# Side-chain preferences of a nanobody modelled against a DUF3108 protein

The target was a DUF3108 domain-containing protein from an unclassified Psychrosphaera, possibly a single domain of it: MQANTYDPLLVFEILRLNLSSKNFDTSYQVYDDAKIKDYLFVNEGTEVISTNVSEPECVKVTRVRKNSTRKTTFWFSEKYNFVPVKVLQKKDGDEVATMIIDSIELK

The starting binder was a nanobody (VHH), numbered sequentially rather than by an antibody scheme: EVQLVESGGGLVQAGGSLRLSCVASGITSGLYFMAWYRQPPGNERDWVATIFGGLTAYADSVKGRFTVSRDNAKNTLYLQMNSLEPEDTATYYCWDVLRDIWGQGTLVTVSS

Folding the sequences together gives this model.
């Protein structure tokens, strides 16, 4: 089957859908900036994340980039329909940004 | 090439309000997973707020005072900051989490 080409807005939603369906495709073609780019995600298994309000079990997924030491790791909570509850960005092994989402407001 | 540009920072007295903007240029598909961070003088960059699709989340220190929102017709992310305190003094950055692009920052100074 030919790989579908996604716009950047949709690639994250497709990743969440695949995780919820136990489909672990690891590479997505994305049409962005007039180019087709490959977004590579590595499934690193599951772990429990402590937040101020809960300790959900999450699927840990890291976006890696060719020719960059910048990596962004997402923790997708099955309890919250695979909404990411933690994000960690590193560069050269050093933390650049982290966030823990300890409340979810639906509207 | 995608770029993010923050604006709306400045000097404000404690108790005041500011609205920050983050305008994305060079994108064709809008803003989906965006965050605000801030870096107080001499400190590390701290998470402030996130918008993810239709969901929002806030750091405990800003809940009830700050509101993140987005206008995809203008490719602009907003941070409405109310009841500002001197501890909110920082350079504020926006981050497009999926595209992994940061803005250059806008300085907010809250005087007592």
């Amino acid at each position: 089957m030919q790989a579908n080409t996604y716009d950047p807005l949709l690639v994250f939603e497709i990743l969440r859908l695949n995780l919820s369906s136990k489909n672990f495709d690891t590479s997505y073609q994305v049409y962005d900036d007039a180019k087709i780019k490959d977004y590579l995600f590595v499934n690193e298994g599951t772990e429990v994340i402590s937040t101020n309000v809960s300790e959900p079990e999450c699927v840990k997924v890291t976006r890696v980039r060719k020719n960059s030491t910048r990596k962004t790791t997402f923790w997708f909570s099955e309890k919250y329909n695979f909404v990411p509850v933690k994000v960690l960005q590193k560069k050269d092994g050093d933390e650049v940004a982290t966030m823990i989402i300890d409340s979810i407001e639906l509207k | 090439e995608v770029q993010l540009v923050e604006s709306g920072g400045g000097l404000v007295q404690a108790g005041g309000s500011l609205r920050l903007s983050c305008v994305a240029s060079g994108i064709t598909s809008g803003l989906y997973f965006m965050a605000w961070y801030r870096q107080p003088p001499g400190n590390e960059r701290d998470w402030v707020a996130t918008i993810f699709g239709g969901l929002t989340a806030y750091a405990d220190s800003v809940k009830g005072r700050f509101t993140v929102s987005r206008d995809n017709a203008k490719n602009t992310l907003y941070l409405q900051m109310n009841s500002l305190e001197p501890e909110d003094t920082a350079t504020y950055y926006c981050w497009d989490v999926l595209r992994d692009i940061w803005g250059q920052g806008t300085l907010v100074t809250v005087s007592s």

The site on the target was a hydrophobic surface formed by helical Pro8, Leu9 and Phe12 and strand residues Phe74, Val87, Met99 and Ile101. Charged target residues bordered it, including Glu13, Asp32, Asp33, Arg65 and Arg70. The nanobody covered it with all three CDR loops and part of its framework. Every structure and binding outcome here was computed, not measured.

## 1. S29R + L98R

S29R + L98R, in CDR1 and CDR3, came out behind the starting design in the prediction. Binder Arg29 formed a salt bridge with target Asp7, and binder Arg98 formed one with target Asp32 while losing leucine's contact with target Val11. The new ion pairs may not have repaid the cost of placing charge against a hydrophobic patch, although the two edits could not be separated.

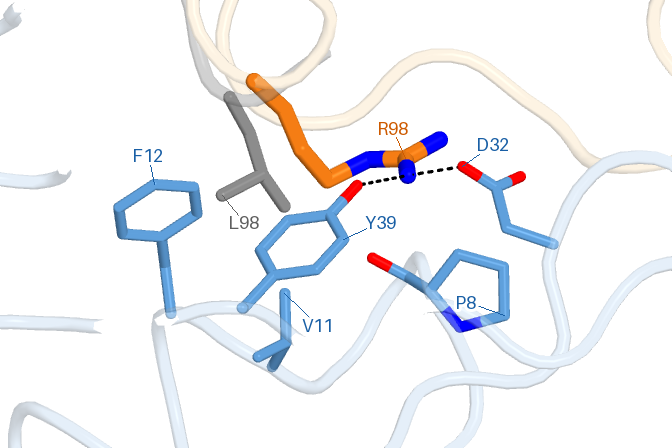
Binder edit L98R near target Pro8, Phe12, Asp32 and Tyr39, with the old side chain gray, the new one orange and target residues blue. These views use one predicted model apiece and draw its polar contacts as dashes; the description keeps to bonds found in a majority of the models.

## 2. Y32W

The calculation disfavored Y32W in CDR1. Like the tyrosine, binder Trp32 lay against target Leu9 and hydrogen-bonded to target Glu13, but it no longer packed against that glutamate. The larger ring perhaps fitted the helix less closely.

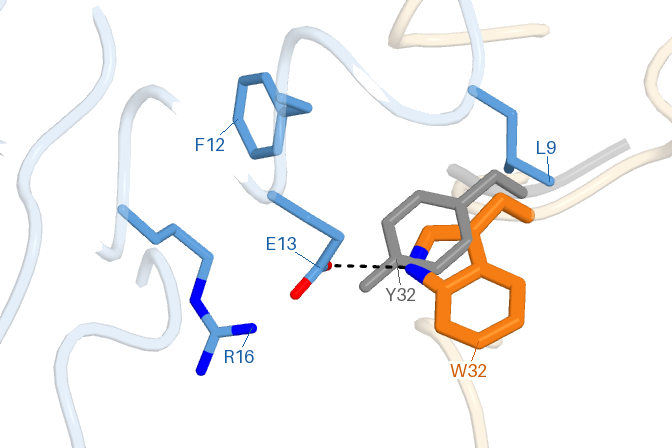
Binder edit Y32W beside target Leu9, Phe12, Glu13 and Arg16.

## 3. G30S + Y32E

G30S + Y32E, both in CDR1, also fell behind in the prediction. Binder Ser30 only grazed target Leu9, as the glycine had. Binder Glu32 kept its contact with that leucine but replaced the hydrogen bond to target Glu13 with a nearby like charge, making repulsion a plausible cause.

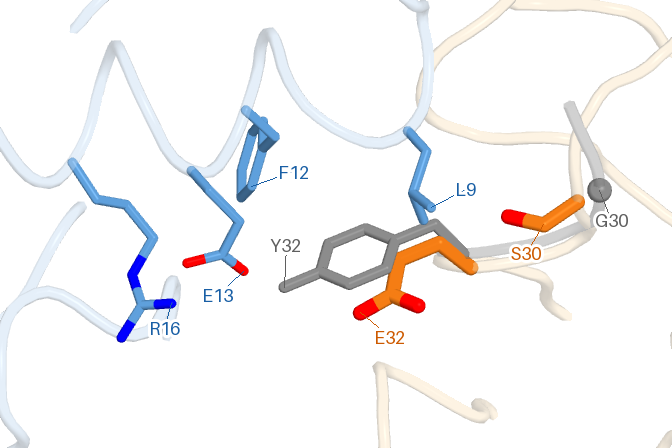
Binder edits G30S + Y32E with target Leu9, Phe12 and Glu13.

## 4. S29W + L55D

The candidate carrying S29W in CDR1 and L55D in CDR2 was computationally disfavored. Binder Trp29 left target Asp7 to pack against Pro8 and Leu9 and hydrogen-bond to Asp32 and Asp33. Binder Asp55, however, kept only target Leu106 of the leucine's partners, losing Val83 and Ile104. Packing on target Val87 and Ala97 also disappeared, so losses across the strands may have outweighed the gains.

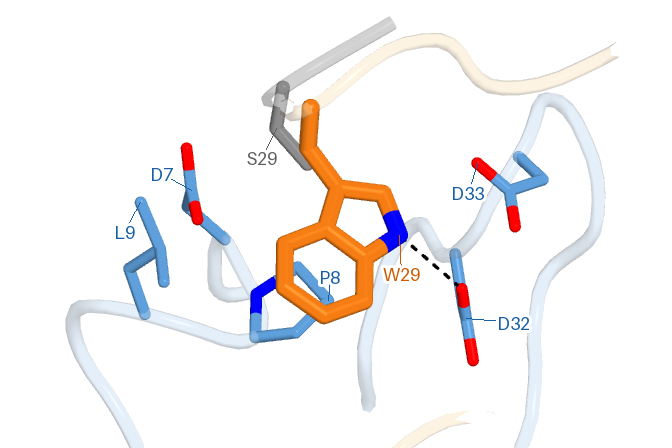
Binder edit S29W among target Asp7, Pro8, Leu9, Asp32 and Asp33.

## 5. D100L

D100L in CDR3 came out behind in the prediction. Binder Asp100 had formed salt bridges with target Arg65 and Arg70 and a hydrogen bond with Gln89, whereas leucine merely rested against that glutamine. This single edit suggested that the basic corner of the site called for a carboxylate.

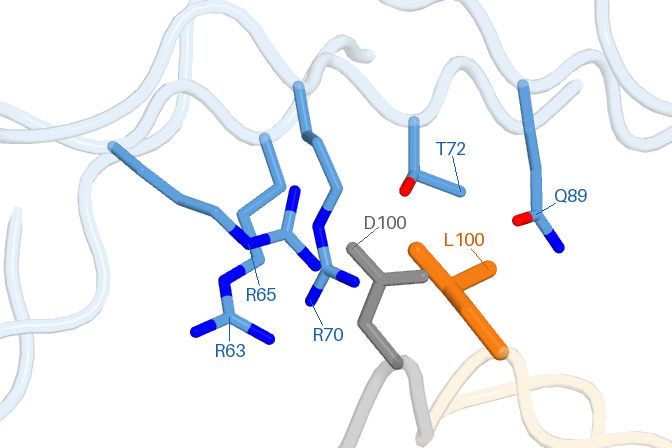
Binder edit D100L facing target Arg65, Arg70 and Gln89.

## 6. L98F + R99H

The calculation went against the CDR3 pair L98F + R99H. Binder Phe98 reproduced the leucine's contacts, and binder His99 stayed on target Pro8 while adding hydrogen bonds to target Asp32 and Arg65. Framework Trp102 lost its hydrogen bond to target Gln89, but the contacts offered no clear explanation.

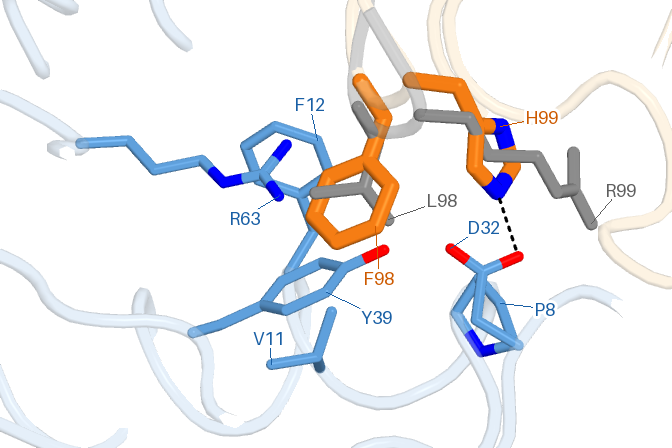
Binder edits L98F + R99H near target Pro8, Phe12, Asp32 and Tyr39.

## 7. Y32W + L55V

Y32W + L55V trailed the working design in the prediction. Binder Trp32 retained target Leu9 but lost Glu13 entirely, and the shorter binder Val55 no longer reached target Val83 or Ile104. Since Y32W had been disfavored alone, the valine's share of the result remained uncertain.

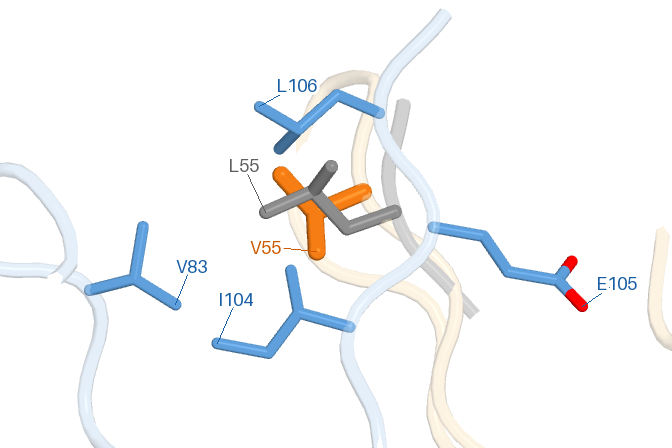
Binder edit L55V beside target Val83, Ile104 and Leu106.

## 8. G30S

G30S alone came out about level in the prediction and was not retained. Binder Ser30 made fuller contact with target Leu9, without evident benefit. This pointed to Y32E as the likely liability in candidate 3.

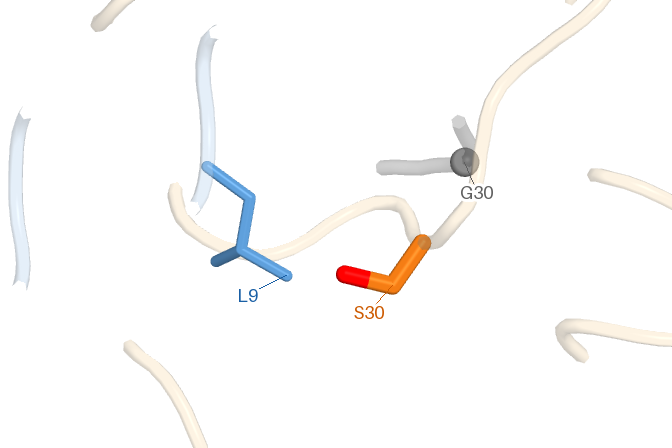
Binder edit G30S next to target Leu9.

## 9. R99Y

R99Y in CDR3 came out ahead in the prediction and entered the working design. Binder Arg99 had touched only target Pro8, while tyrosine packed against both Pro8 and Asp32, as might suit a ring with a polar tip. Binder Phe33 also gained target Ile101, and binder Leu98 gained target Leu9. The hydrogen bond from binder Tyr32 to target Glu13 disappeared, suggesting that it was dispensable.

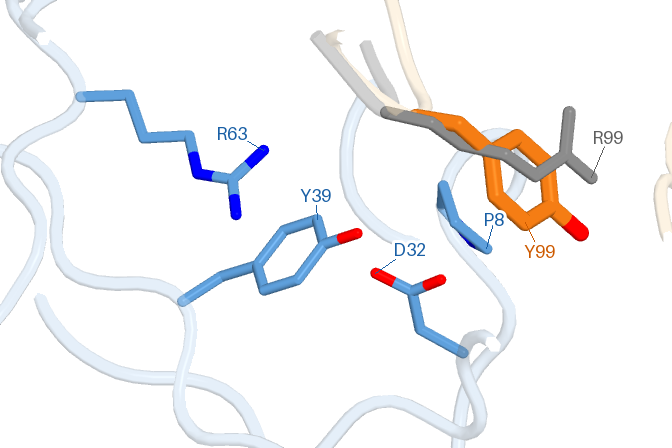
Binder edit R99Y with target Pro8, Asp32, Tyr39 and Arg63.

## 10. F33R + F52Y

F33R + F52Y, in CDR1 and CDR2, was strongly disfavored by the calculation. No reliable binding arrangement emerged. Binder Phe33 had sat amid target Phe12, Phe74, Val87 and Met99, with binder Phe52 alongside on target Phe12, Val83 and Pro84. Burying an arginine there seemed the likelier problem, though neither edit was tested alone.

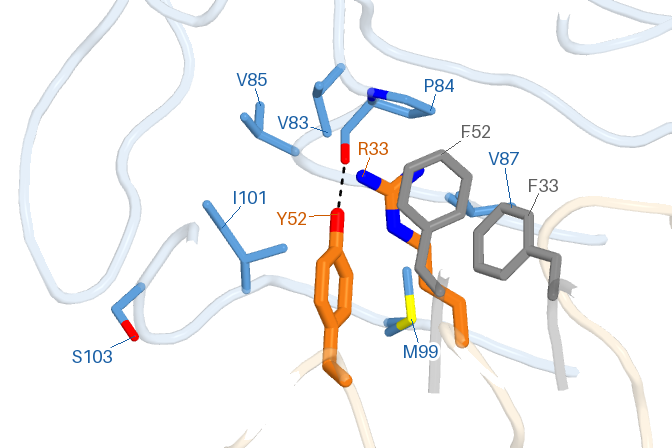
Binder edits F33R + F52Y with target Val83, Pro84, Val87 and Met99.

## 11. T56I + Y99R

T56I + Y99R fell behind the working design in the prediction. Binder position 56, in CDR2, made no consistent target contact with either side chain. Restoring binder Arg99 gave up the packing on target Asp32, and binder Phe33 lost target Ile101. Although contacts with target Glu13 returned, the result was consistent with a preference for tyrosine at binder position 99.

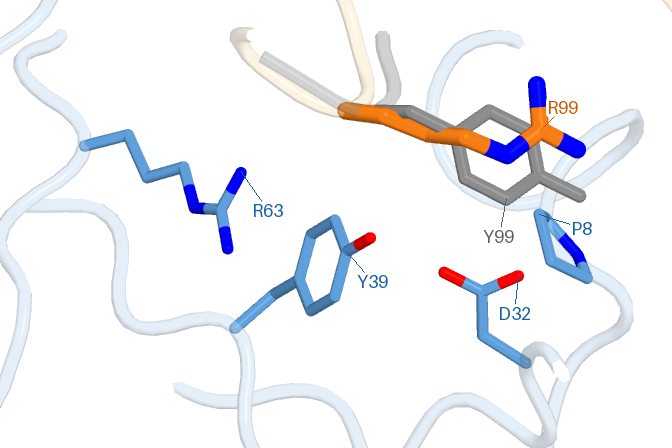
Binder edit Y99R near target Pro8, Asp32 and Tyr39.

## 12. F52L + G54D

The calculation favored F52L + G54D, and both CDR2 edits joined the working design. Binder Leu52 kept target Phe12 and Pro84 but released Val83, while binder Tyr32 gained contact with target Phe12. Binder Asp54, like the glycine, had no lasting target partner. The smaller leucine may have allowed closer packing around the helix, but neither edit could be credited individually.

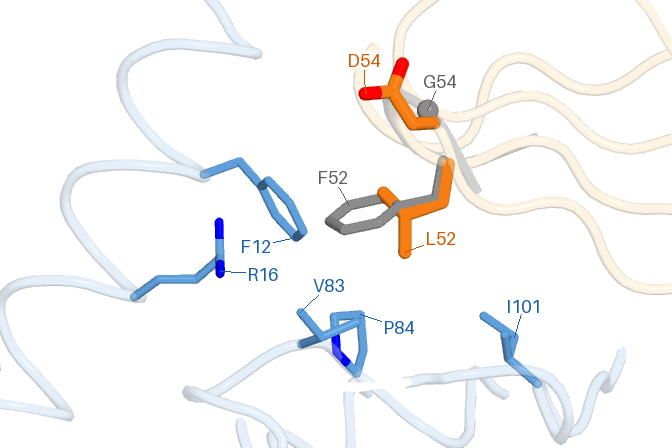
Binder edits F52L + G54D with target Phe12, Arg16, Val83 and Pro84.

## 13. L55E + A57T

L55E + A57T, also in CDR2, moved ahead in the prediction and was carried forward. Binder Glu55 touched target Ile104 as the leucine had, and binder Thr57 contacted Ile104 where alanine had met Ile101. Binder Leu52 shifted from target Pro84 to Ile104, and binder Ala35 reached target Met99. Glutamate's longer chain may have preserved a contact that aspartate and valine had lost, though all three were tested only alongside other edits.

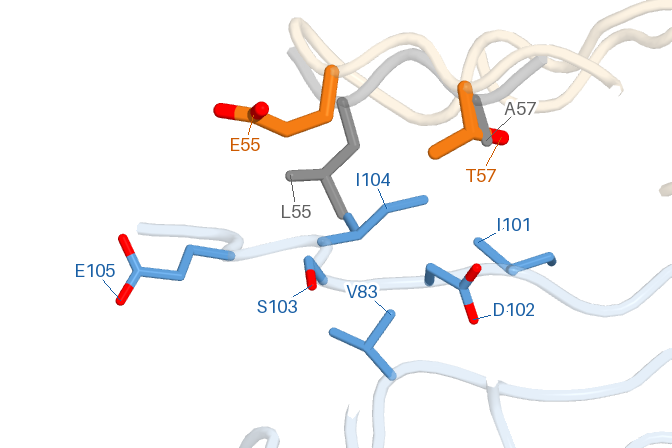
Binder edits L55E + A57T beside target Ile101, Asp102 and Ile104.

## 14. Y32K + Y99I

Y32K + Y99I came out far behind in the prediction. The model could not place this candidate with confidence. It removed two rings at once: binder Tyr32 from target Leu9 and Phe12, and binder Tyr99 from target Pro8 and Asp32. Either loss could have unsettled the packing around the helix.

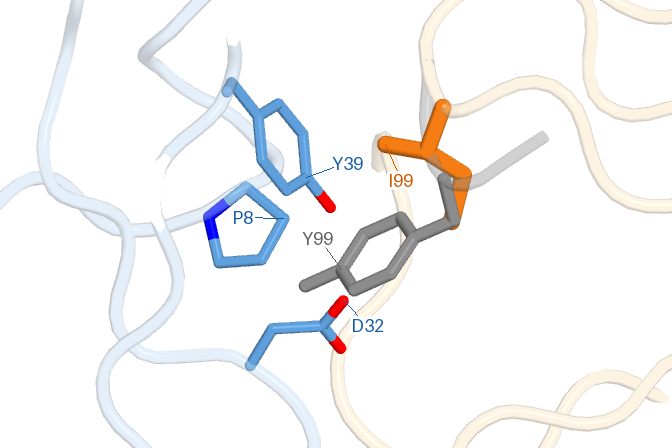
Binder edit Y99I with target Pro8, Asp32 and Tyr39.

## 15. D100F

The calculation heavily disfavored D100F. No dependable complex was obtained once binder Asp100, the partner of target Arg65, Arg70 and Gln89, was replaced. Together with D100L, this suggested that hydrophobic bulk could not substitute for the acid's charge pairing.

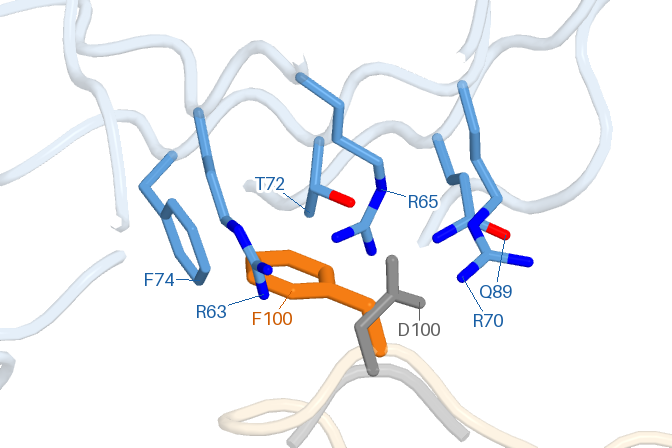
Binder edit D100F, laid onto the earlier design's pose, near target Arg65, Arg70 and Gln89.

## 16. F33V + W95H

F33V + W95H, in CDR1 and CDR3, lagged far behind in the prediction. The nanobody adopted a different pose, in which binder Val33 kept only target Val87 from the phenylalanine's broad hydrophobic contact. Binder His95 found no stable partner, whereas tryptophan had covered target Thr72, Val87 and Gln89. Shrinking both aromatics probably left the center of the interface underfilled.

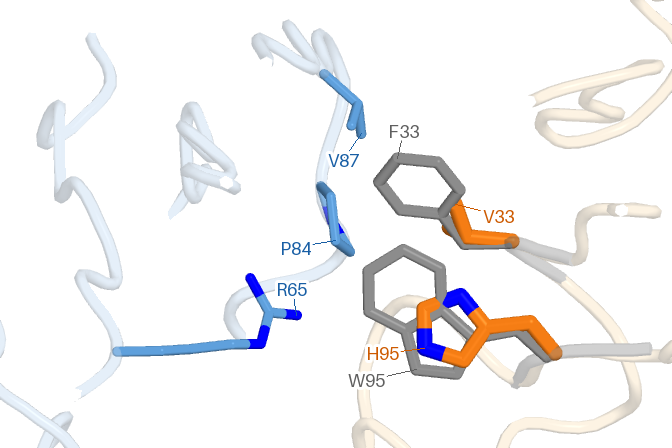
Binder edits F33V + W95H, with the old binder laid onto the new pose, near target Arg65, Pro84 and Val87.

## 17. Y99F

Y99F was sharply disfavored by the calculation. Removing only the hydroxyl of binder Tyr99, which had lain against target Pro8 and Asp32, left the complex without a trustworthy pose. The hydroxyl may have suited the neighboring aspartate, but no hydrogen bond had been identified there, so the contacts did not explain the size of the effect.

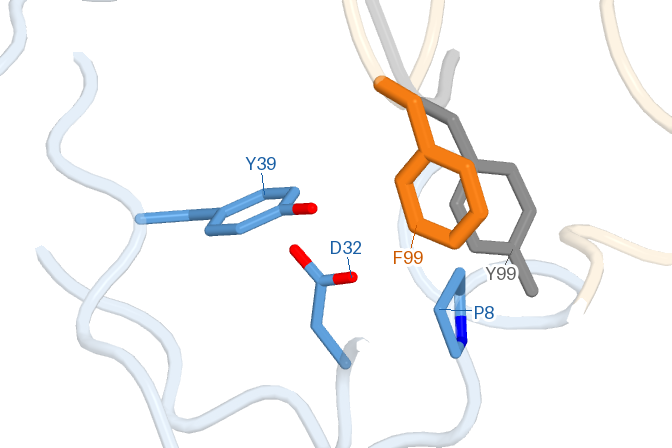
Binder edit Y99F beside target Pro8, Asp32 and Tyr39.

## The resulting design and the target's preferences

The best design was candidate 13, which carried F52L + G54D + L55E + A57T + R99Y. It came out far ahead of the start in the prediction, with a confidently modelled interface.

Its sequence was: EVQLVESGGGLVQAGGSLRLSCVASGITSGLYFMAWYRQPPGNERDWVATILGDETTYADSVKGRFTVSRDNAKNTLYLQMNSLEPEDTATYYCWDVLYDIWGQGTLVTVSS

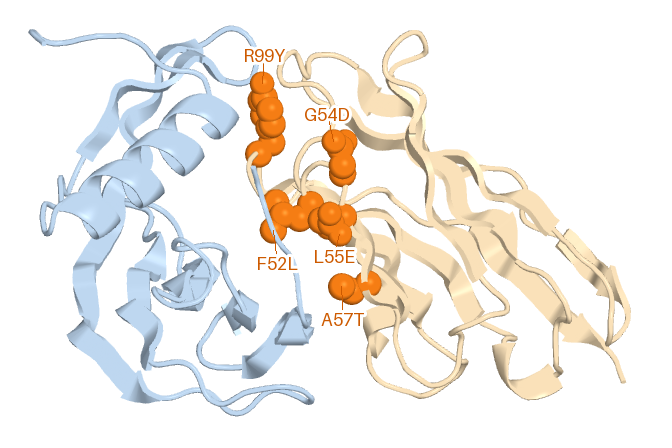
The whole final complex, with the target pale blue, the binder pale orange and side chains that differ from the start as orange spheres.

The predictions favored a hydrophobic center with large aromatics: binder Phe33 against target Phe12, Phe74, Val87, Met99 and Ile101, and binder Trp95 over target Thr72, Val87 and Gln89. Binder Tyr32 and Leu98 covered the target helix, while the unedited framework residues Tyr37, Trp47 and Trp102 supported the interface around target Ala97 and Met99.

Single edits gave the clearest predicted preferences: aspartate at binder position 100, facing target Arg65 and Arg70, and tyrosine at binder position 99, beside target Pro8 and Asp32. In CDR2, the calculation favored binder Leu52, Glu55 and Thr57 gathered on target Ile104, together with binder Asp54, although that evidence came only from paired edits.

The predictions argued against hydrophobic replacements for binder Asp100, loss of the Tyr99 hydroxyl, and tryptophan or glutamate at binder position 32. Less directly, they discouraged charge at binder positions 33 and 98 and smaller side chains at 33 and 95. Extra hydrogen bonds or salt bridges at the rim did not by themselves ensure better predicted binding.